# Nanobody mutations against AsIV-cont00013-ORF1

The target is AsIV-cont00013-ORF1, a protein from Apophua simplicipes ichnovirus, and the sequence here may be just one domain of it. The site is a helical surface that mixes charged side chains with tyrosines, methionines and other nonpolar residues.

Target sequence: MDPRGNESNEIDRMIRTIKGYNEYLSKFKARDDLDDLRREDLVQCQKEKEIMVGRLKMAVRNMNHVPQSVLEIYF

Starting nanobody (VHH, 117 residues): QVQLVESGGGLVQPGGSLRLSCAASRSNISFFYVGWYRQAPGKERESVASHVEGFGALYADSVKGRFTISRDNAKNTVYLQMNSLKPEDTAVYYCTTIESDGYERSWGQGTQVTVSS

Predicted structure:
Amino acid sequence: MDPRGNESNEIDRMIRTIKGYNEYLSKFKARDDLDDLRREDLVQCQKEKEIMVGRLKMAVRNMNHVPQSVLEIYF
Amino acid sequence: QVQLVESGGGLVQPGGSLRLSCAASRSNISFFYVGWYRQAPGKERESVASHVEGFGALYADSVKGRFTISRDNAKNTVYLQMNSLKPEDTAVYYCTTIESDGYERSWGQGTQVTVSS
């Protein structure tokens, strides 16, 4: 079943954003040649991702109907 | 790698206003995240304001109601309107973005904002 409401479209955009953070973080996950600047960038991205995940959790907590696939995003 | 250039910093009295601009070097790049960080001497760099796809505008509690982030997508330019400035807002302000394709983060070199009576 495809949840095509306005809330679903907003949630899909939120999920796309968290996926973007995860993609950036994963590019460097196994690297051991990072300089200090790159390490700082990764720390900032991780902090931002955690904020976005928290906001997504709050947004979906107040919904009367939240599809399970949305609840299984990149936690 | 896109280059980001900040402008609009300067010296202003408490209660004053400044408008920061951040221009990207290439126009055919989309960002899912654009934002402003600041760093005061001896302190860690901290998020001030961001505009994030799916989440809209987000602000640090210390600037809520005083600062407004906006974006001109056609010019890949991000703005920070800073009103009711306080001495505590004194810092180097950095523009930052994360690309929608390739997911690369970029930082500007910073612009100094000084709020002093």

Everything said here about structure and binding comes from computed predictions, with nothing measured. Each mutant is built on and compared with the parent, meaning the best design so far. All mutations are in the nanobody, and numbering runs sequentially along each chain instead of following an antibody scheme.

## Phe55 to His

Phe55, in CDR2, rests against target Met14, Thr17, Ile18, Met52 and Arg55. With histidine there, the mutant ranks worse and has no reliable pose. A smaller, more polar ring probably suits this largely greasy patch less well.

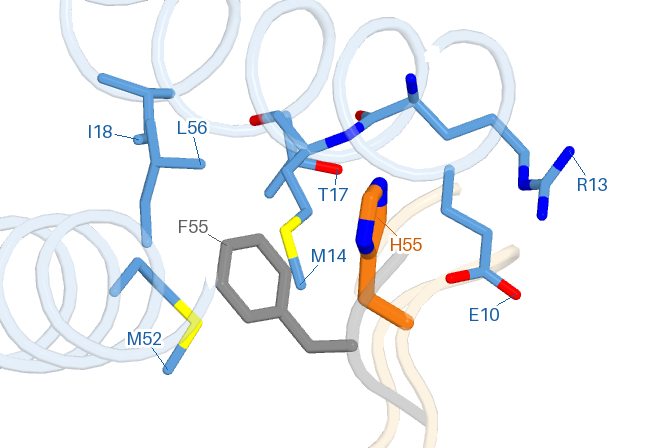
Phe55 to His on the parent's pose near target Met14, Thr17, Ile18 and Met52, with the old side chain gray, the new one orange and the target blue. Dashes in these pictures mark polar contacts in a single prediction; the description keeps to bonds found in a majority of the models.

## Gly56 to Pro

The next CDR2 residue, Gly56, makes no consistent contact with the target. This mutant ranks far worse, and its placement is uncertain. Lost contacts cannot explain that. Proline restricts the backbone, which may be awkward for the loop in this particular parent.

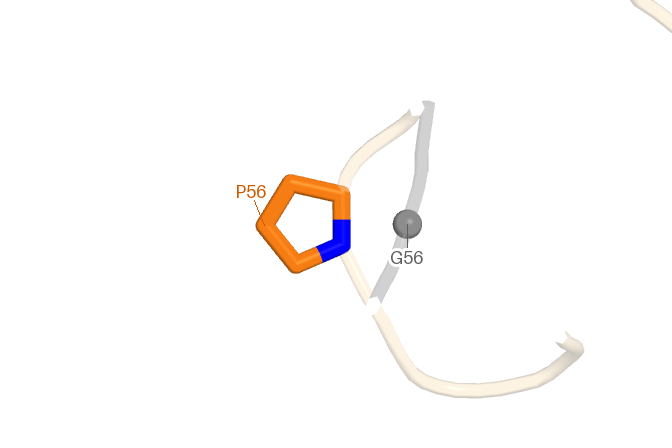
Gly56 to Pro on the parent's pose, with no target residue near enough to draw.

## Phe55 to His and Gly56 to Pro

This pair replaces both the ring on the target's methionine patch and the contact-free glycine beside it. The ranking is about unchanged, and the parent stays.

The nanobody docks differently, though. His55 lies against target Tyr24, Lys27 and Phe28 and hydrogen bonds to Lys27, while Pro56 grazes target Arg38. The new pose may be why the two individual penalties do not add up.

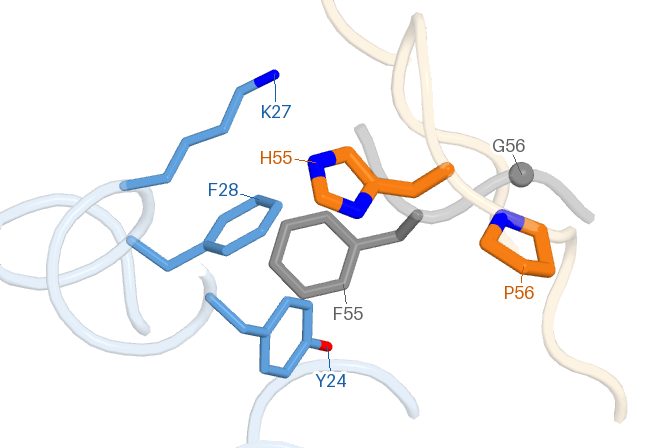
Phe55 to His and Gly56 to Pro, with the parent laid onto the mutant's pose near target Tyr24, Lys27 and Phe28.

## Phe55 to Ile

Here an aliphatic side chain replaces the ring that covers target Met14, Ile18 and Met52. It ranks far worse, with no dependable docking. Hydrophobicity alone seems insufficient, and the patch probably favors the reach and flat face of phenylalanine.

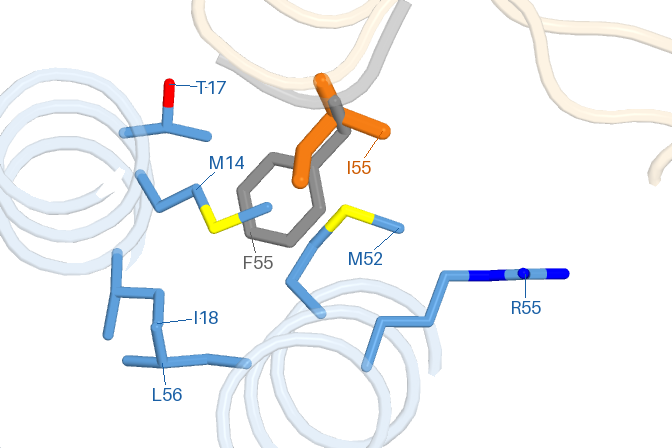
Phe55 to Ile on the parent's pose, among target Met14, Thr17, Ile18, Met52 and Arg55.

## Phe55 to His and Gly102 to Asp

Phe55 sits on the methionine patch, while Gly102 in CDR3 hydrogen bonds through its backbone to target Lys27. The double mutant ranks far worse and finds no convincing pose. His55 is already unfavorable alone, so this says little about what Asp102 does by itself.

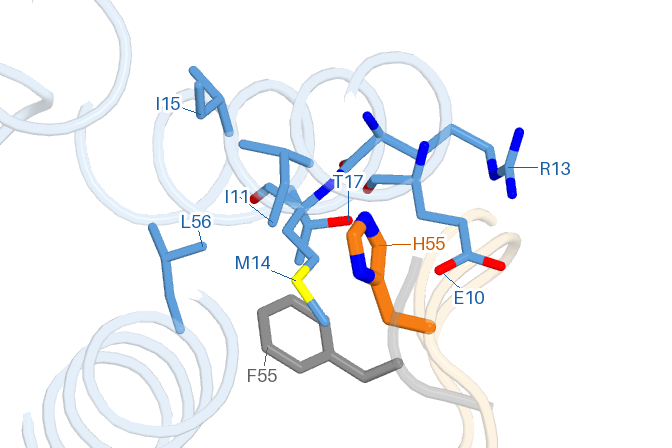
Phe55 to His from this pair, on the parent's pose near target Arg13, Met14 and Thr17.

## Gly54 to Ile and Gly102 to Trp

Gly54 in CDR2 only brushes target Glu10, Arg13 and Met14, and Gly102 supplies the backbone bond to target Lys27. Replacing both gives a mutant that ranks far worse and cannot be placed reliably. Either bulky side chain could crowd the interface or distort its loop.

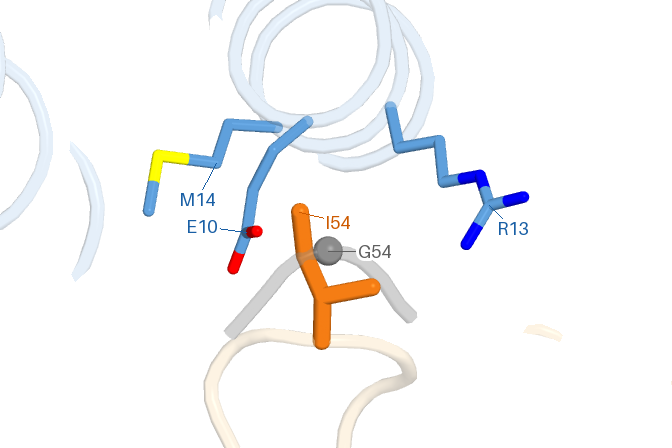
Gly54 to Ile from this pair, beside target Glu10, Arg13 and Met14.

## Glu53 to Lys and Gly54 to Ser

Glu53 in CDR2 forms a salt bridge with target Arg16 and a backbone hydrogen bond to target Thr17, while Gly54 lightly touches the same helix. The result ranks far worse, without a trustworthy pose. Putting lysine opposite an arginine is a plausible cause, but the serine may contribute too.

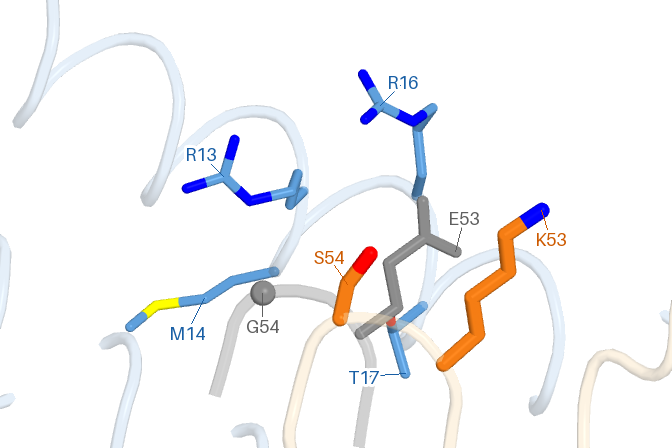
Glu53 to Lys and Gly54 to Ser, near target Arg13, Met14, Arg16 and Thr17.

## Gly54 to Thr

Now Gly54, with its light contact on target Glu10, Arg13 and Met14, changes alone. Threonine ranks far worse and leaves the docking unresolved. All three replacements at this position appear in poor mutants, suggesting that the turn needs glycine's flexibility or has little room for a side chain.

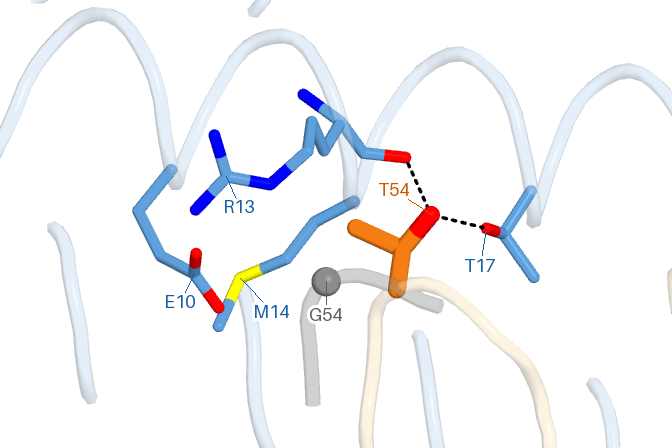
Gly54 to Thr beside target Glu10, Arg13, Met14 and Thr17.

## Phe55 to Lys and Arg105 to Lys

Phe55 covers the methionine patch, and Arg105 in CDR3 leans on target Tyr24 and Asp41. With two lysines the design ranks worse, and no clear pose emerges. A charge probably fits poorly among the methionines and near target Arg55, but the two mutations cannot be separated here.

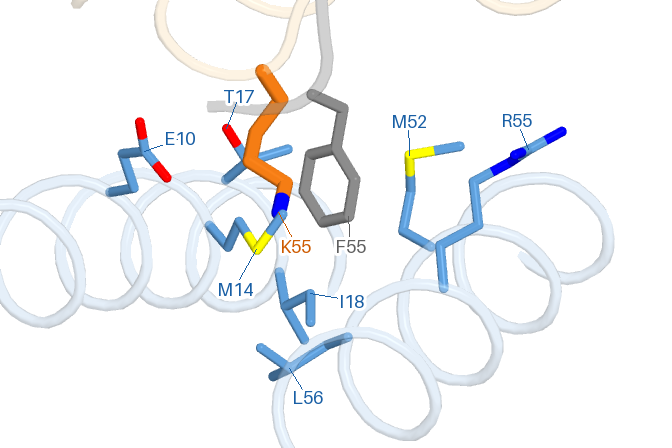
Phe55 to Lys from this pair, on the parent's pose near target Met14, Ile18, Met52 and Arg55.

## Ile98 to Trp

Ile98 in CDR3 makes only glancing contact with target Cys45. The tryptophan mutant probably ranks worse, though the call is uncertain.

Trp98 does pack against target Tyr21, Tyr24 and Cys45. However, nanobody Val52 loses target Met52, and nanobody Arg105 loses its packing on target Tyr24. The large ring seems to gain contacts at the expense of others.

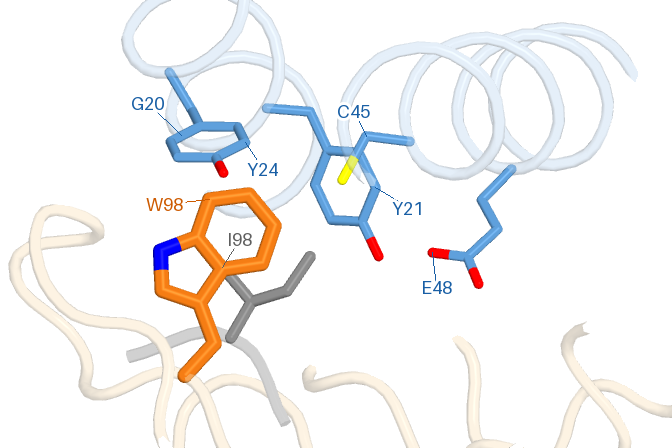
Ile98 to Trp among target Gly20, Tyr21, Tyr24, Cys45 and Glu48.

## Tyr33 to Gln

Tyr33 in CDR1 just skims target Tyr21 and Glu48. Glutamine ranks better, and this mutant becomes the parent.

Gln33 hydrogen bonds to target Glu48, and nanobody Ser50 now does so too. Framework Trp107 picks up target Leu37, although nanobody Val52 loses its contact with target Thr17. A slimmer, flexible hydrogen-bond donor probably serves the glutamate better than a ring that hardly engages it.

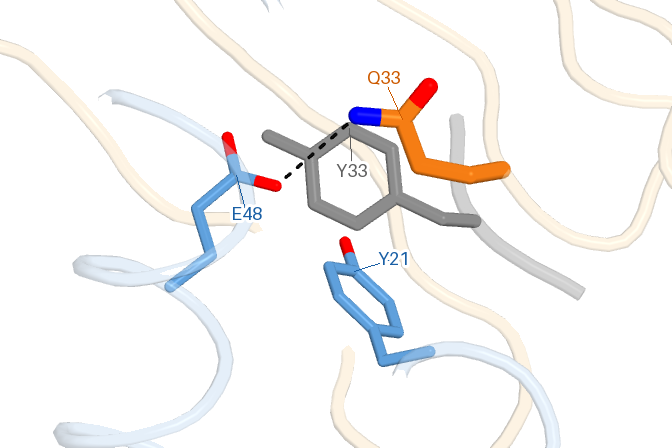
Tyr33 to Gln beside target Tyr21 and Glu48.

## Ser50 to Trp

In the new Gln33 parent, Ser50 of CDR2 hydrogen bonds to target Glu48. Swapping in tryptophan makes the design rank far worse, with no credible pose. The mutation removes the bonding hydroxyl and likely forces too much bulk into a polar spot.

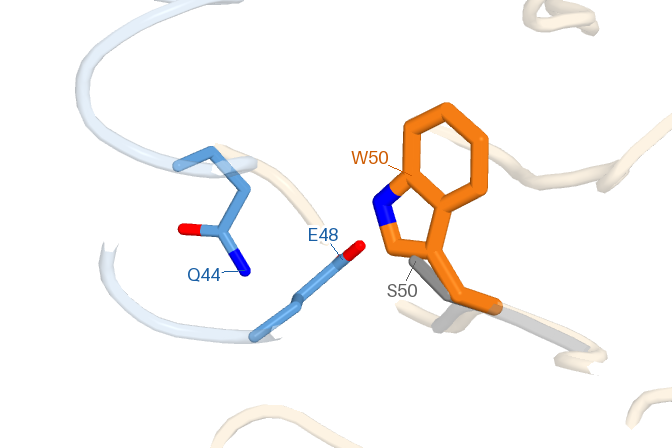
Ser50 to Trp on the parent's pose, near target Gln44 and Glu48.

## Glu104 to Trp and Arg105 to Lys

Glu104 in CDR3 forms a salt bridge with target Lys27. In this parent, Arg105 packs against target Tyr24 and Asp41, hydrogen bonding to the first and forming a salt bridge with the second, while lying near the like charge of target Arg38.

The mutant ranks far worse, and its position on the target is unclear. One charge pair is removed and the other altered, so either could be responsible.

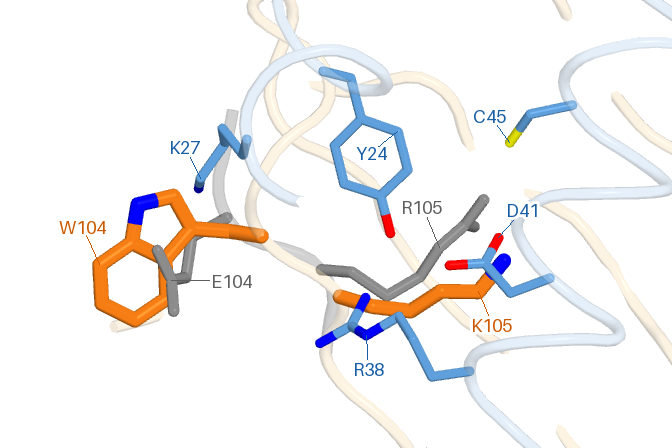
Glu104 to Trp and Arg105 to Lys on the parent's pose, near target Tyr24, Lys27, Arg38 and Asp41.

## Gly102 to Asp

Gly102 reaches target Lys27 through a backbone hydrogen bond. With aspartate the design ranks about the same, so the parent is kept. Asp102 makes the same bond and adds no salt bridge, which fits a contact that depends on the main chain.

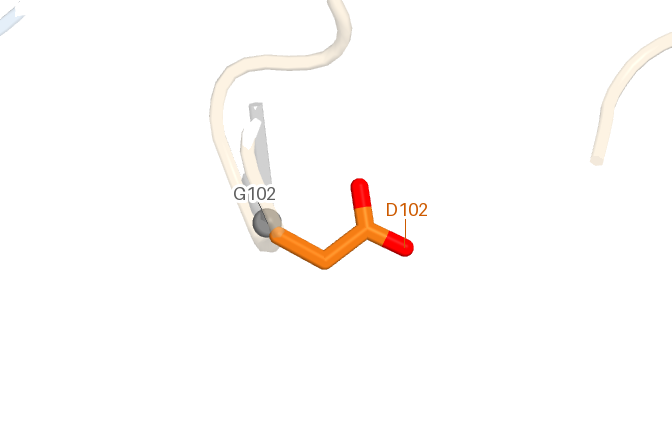
Gly102 to Asp, with no target residue close enough to show.

## Ile98 to Phe

In the Gln33 parent, Ile98 packs against target Tyr24. Phenylalanine here ranks far worse.

Phe98 contacts target Gly20, Tyr21 and Tyr24, but the pose shifts and nanobody Phe32 loses its hold on that same glycine and Tyr21. Nanobody Arg105 gains a salt bridge to target Glu48, and framework Glu44 escapes the like charge of target Glu40, yet these evidently do not compensate. As with tryptophan, a ring at 98 appears to displace useful contacts.

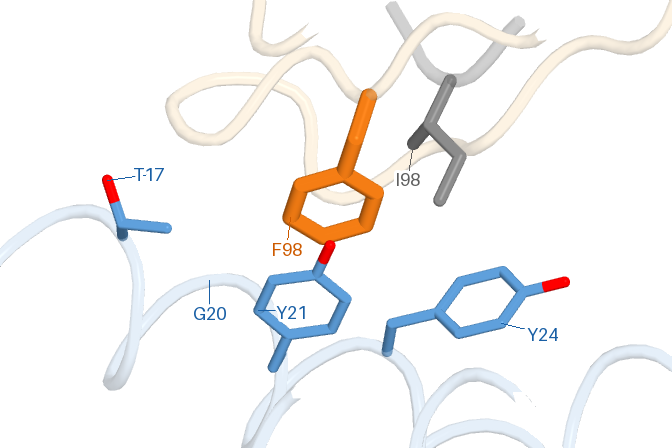
Ile98 to Phe near target Thr17, Gly20, Tyr21 and Tyr24.

## Tyr103 to Gln

Tyr103 in CDR3 lies across target Gly20, Glu23 and Tyr24, and its backbone hydrogen bonds to target Lys27. The mutant ranks far worse. It adopts another pose, in which Gln103 merely grazes target Ser26. Glycine leaves a flat opening on a helix, and an aromatic ring probably covers it much better than glutamine can.

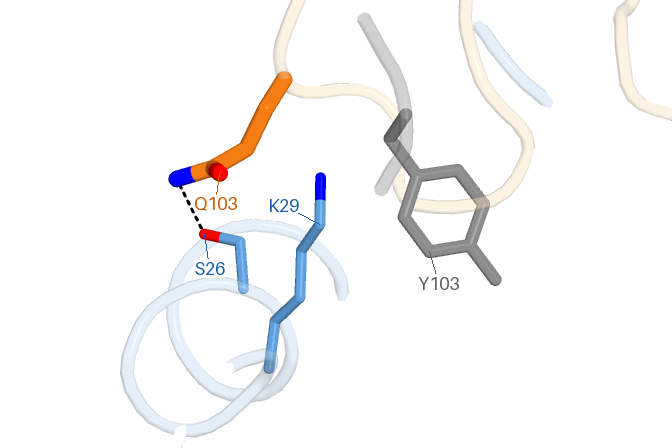
Tyr103 to Gln, with the parent laid onto the mutant's pose near target Ser26 and Lys29.

## Arg105 to Lys

This time Arg105, the partner of target Tyr24 and Asp41, is the only residue changed. Although the charge is preserved, lysine ranks far worse and yields no settled pose. Arginine's flat guanidinium group can pack and donate hydrogen bonds in several directions, which lysine's single amine probably cannot reproduce. This mutation could also account for the two earlier doubles containing it.

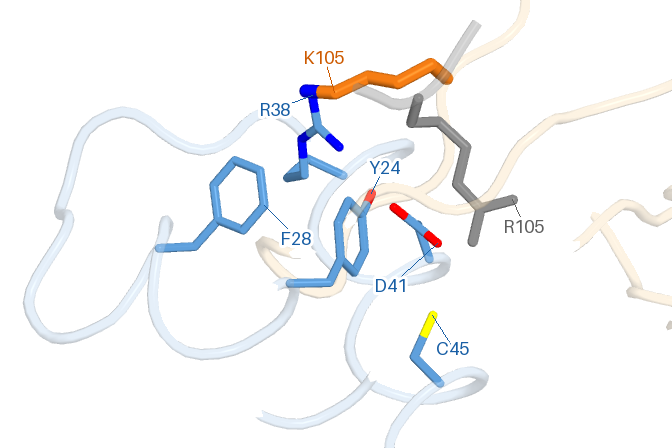
Arg105 to Lys on the parent's pose, near target Tyr24, Phe28, Arg38 and Asp41.

## Phe32 to Thr and Ile98 to Trp

Phe32 in CDR1 covers target Thr17, Gly20 and Tyr21, and Ile98 touches target Tyr24. Together, the mutations rank worse.

Thr32 keeps only target Thr17, while Trp98 spreads over target Gly20, Tyr21 and Tyr24. Nanobody residue 102 loses its backbone bond to target Lys27, and both Tyr103's packing and Arg105's hydrogen bond on target Tyr24 disappear. Moving the ring from 32 to 98 seems to unsettle CDR3, though neither mutation is tested alone on this parent.

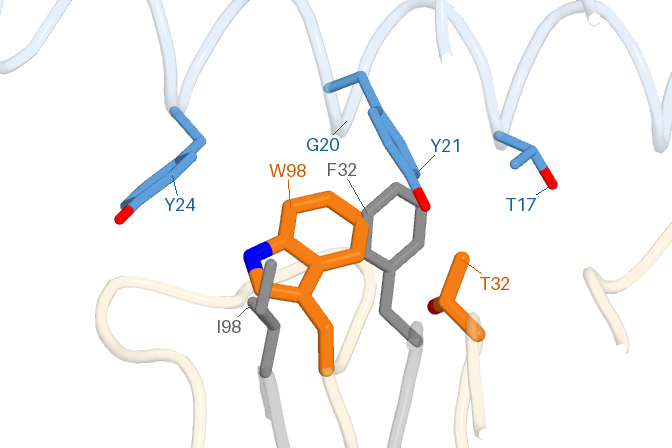
Phe32 to Thr and Ile98 to Trp, near target Thr17, Gly20, Tyr21 and Tyr24.

## Gly56 to Pro and Gly102 to Asp

Gly56 has no steady partner on the target, and Gly102 makes its backbone bond to target Lys27. This combination ranks better and becomes the parent.

Pro56 packs against target Arg55, and Asp102 retains the backbone bond. The rest of CDR2 adjusts: Phe55 gains target Arg13 but loses target Thr17, and Leu58 gains target Ile51. Val52 gives up target Met52, and Glu53 its backbone bond to target Thr17.

Since Asp102 alone makes little difference, Pro56 probably drives the gain, perhaps by holding the loop in a better shape. Yet proline alone ranks far worse in the starting design, so its benefit seems to depend on Gln33, Asp102 or both.

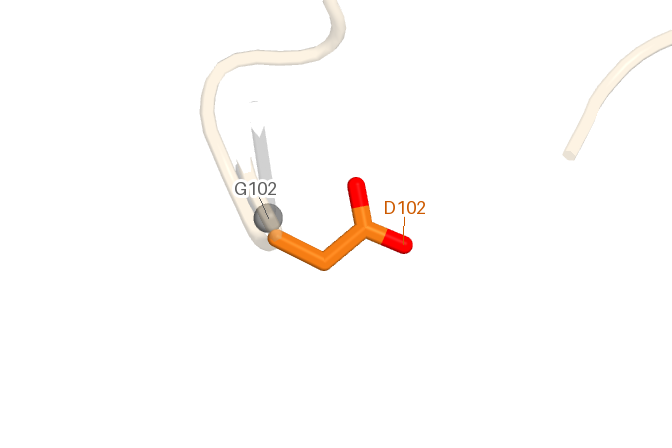
Gly102 to Asp from this pair, with no target residue within drawing distance.

## The resulting design

The best design overall carries Tyr33 to Gln, Gly56 to Pro and Gly102 to Asp. It ranks far better than the starting nanobody, and its predicted interface is moderately confident.

Final sequence: QVQLVESGGGLVQPGGSLRLSCAASRSNISFFQVGWYRQAPGKERESVASHVEGFPALYADSVKGRFTISRDNAKNTVYLQMNSLKPEDTAVYYCTTIESDDYERSWGQGTQVTVSS

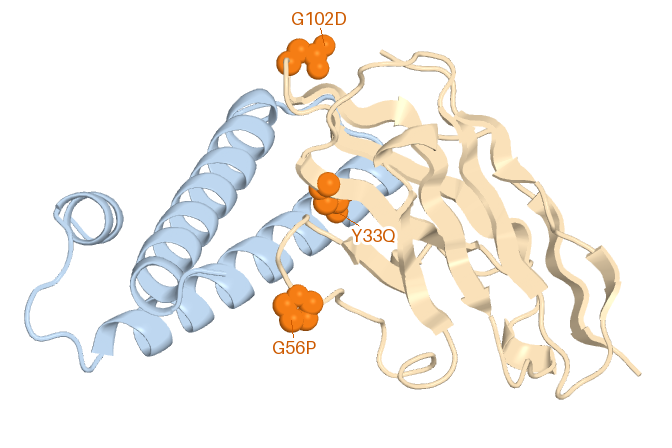
The whole final complex, with the target pale blue, the nanobody pale orange and the side chains that differ from the start as orange spheres.

## What this target wants from a binder

The predictions favor aromatic rings at three nanobody positions: Phe55 on target Arg13, Met14 and Met52, Phe32 on target Thr17, Gly20 and Tyr21, and Tyr103 on target Gly20, Glu23 and Tyr24. The evidence is most direct for 55 and 103, since Phe32 changes only in a pair.

Among polar contacts, they favor modestly sized donors at 33 and 50 for target Glu48, and specifically arginine at 105 for target Tyr24 and Asp41. Target Lys27 is held by Glu104 and the backbones of 102 and 103, with either glycine or aspartate tolerated at 102. Pro56 against target Arg55 is favored only alongside Gln33 and Asp102. At the edge, framework Arg45 and Trp107 pack on target Leu37.

The predictions argue against replacing Gly54, adding bulk at 50, putting a ring in place of Ile98, or trusting seemingly mild swaps such as Phe55 to Ile and Arg105 to Lys. Extra contacts at one position appear to help little when they push the established ones off the target.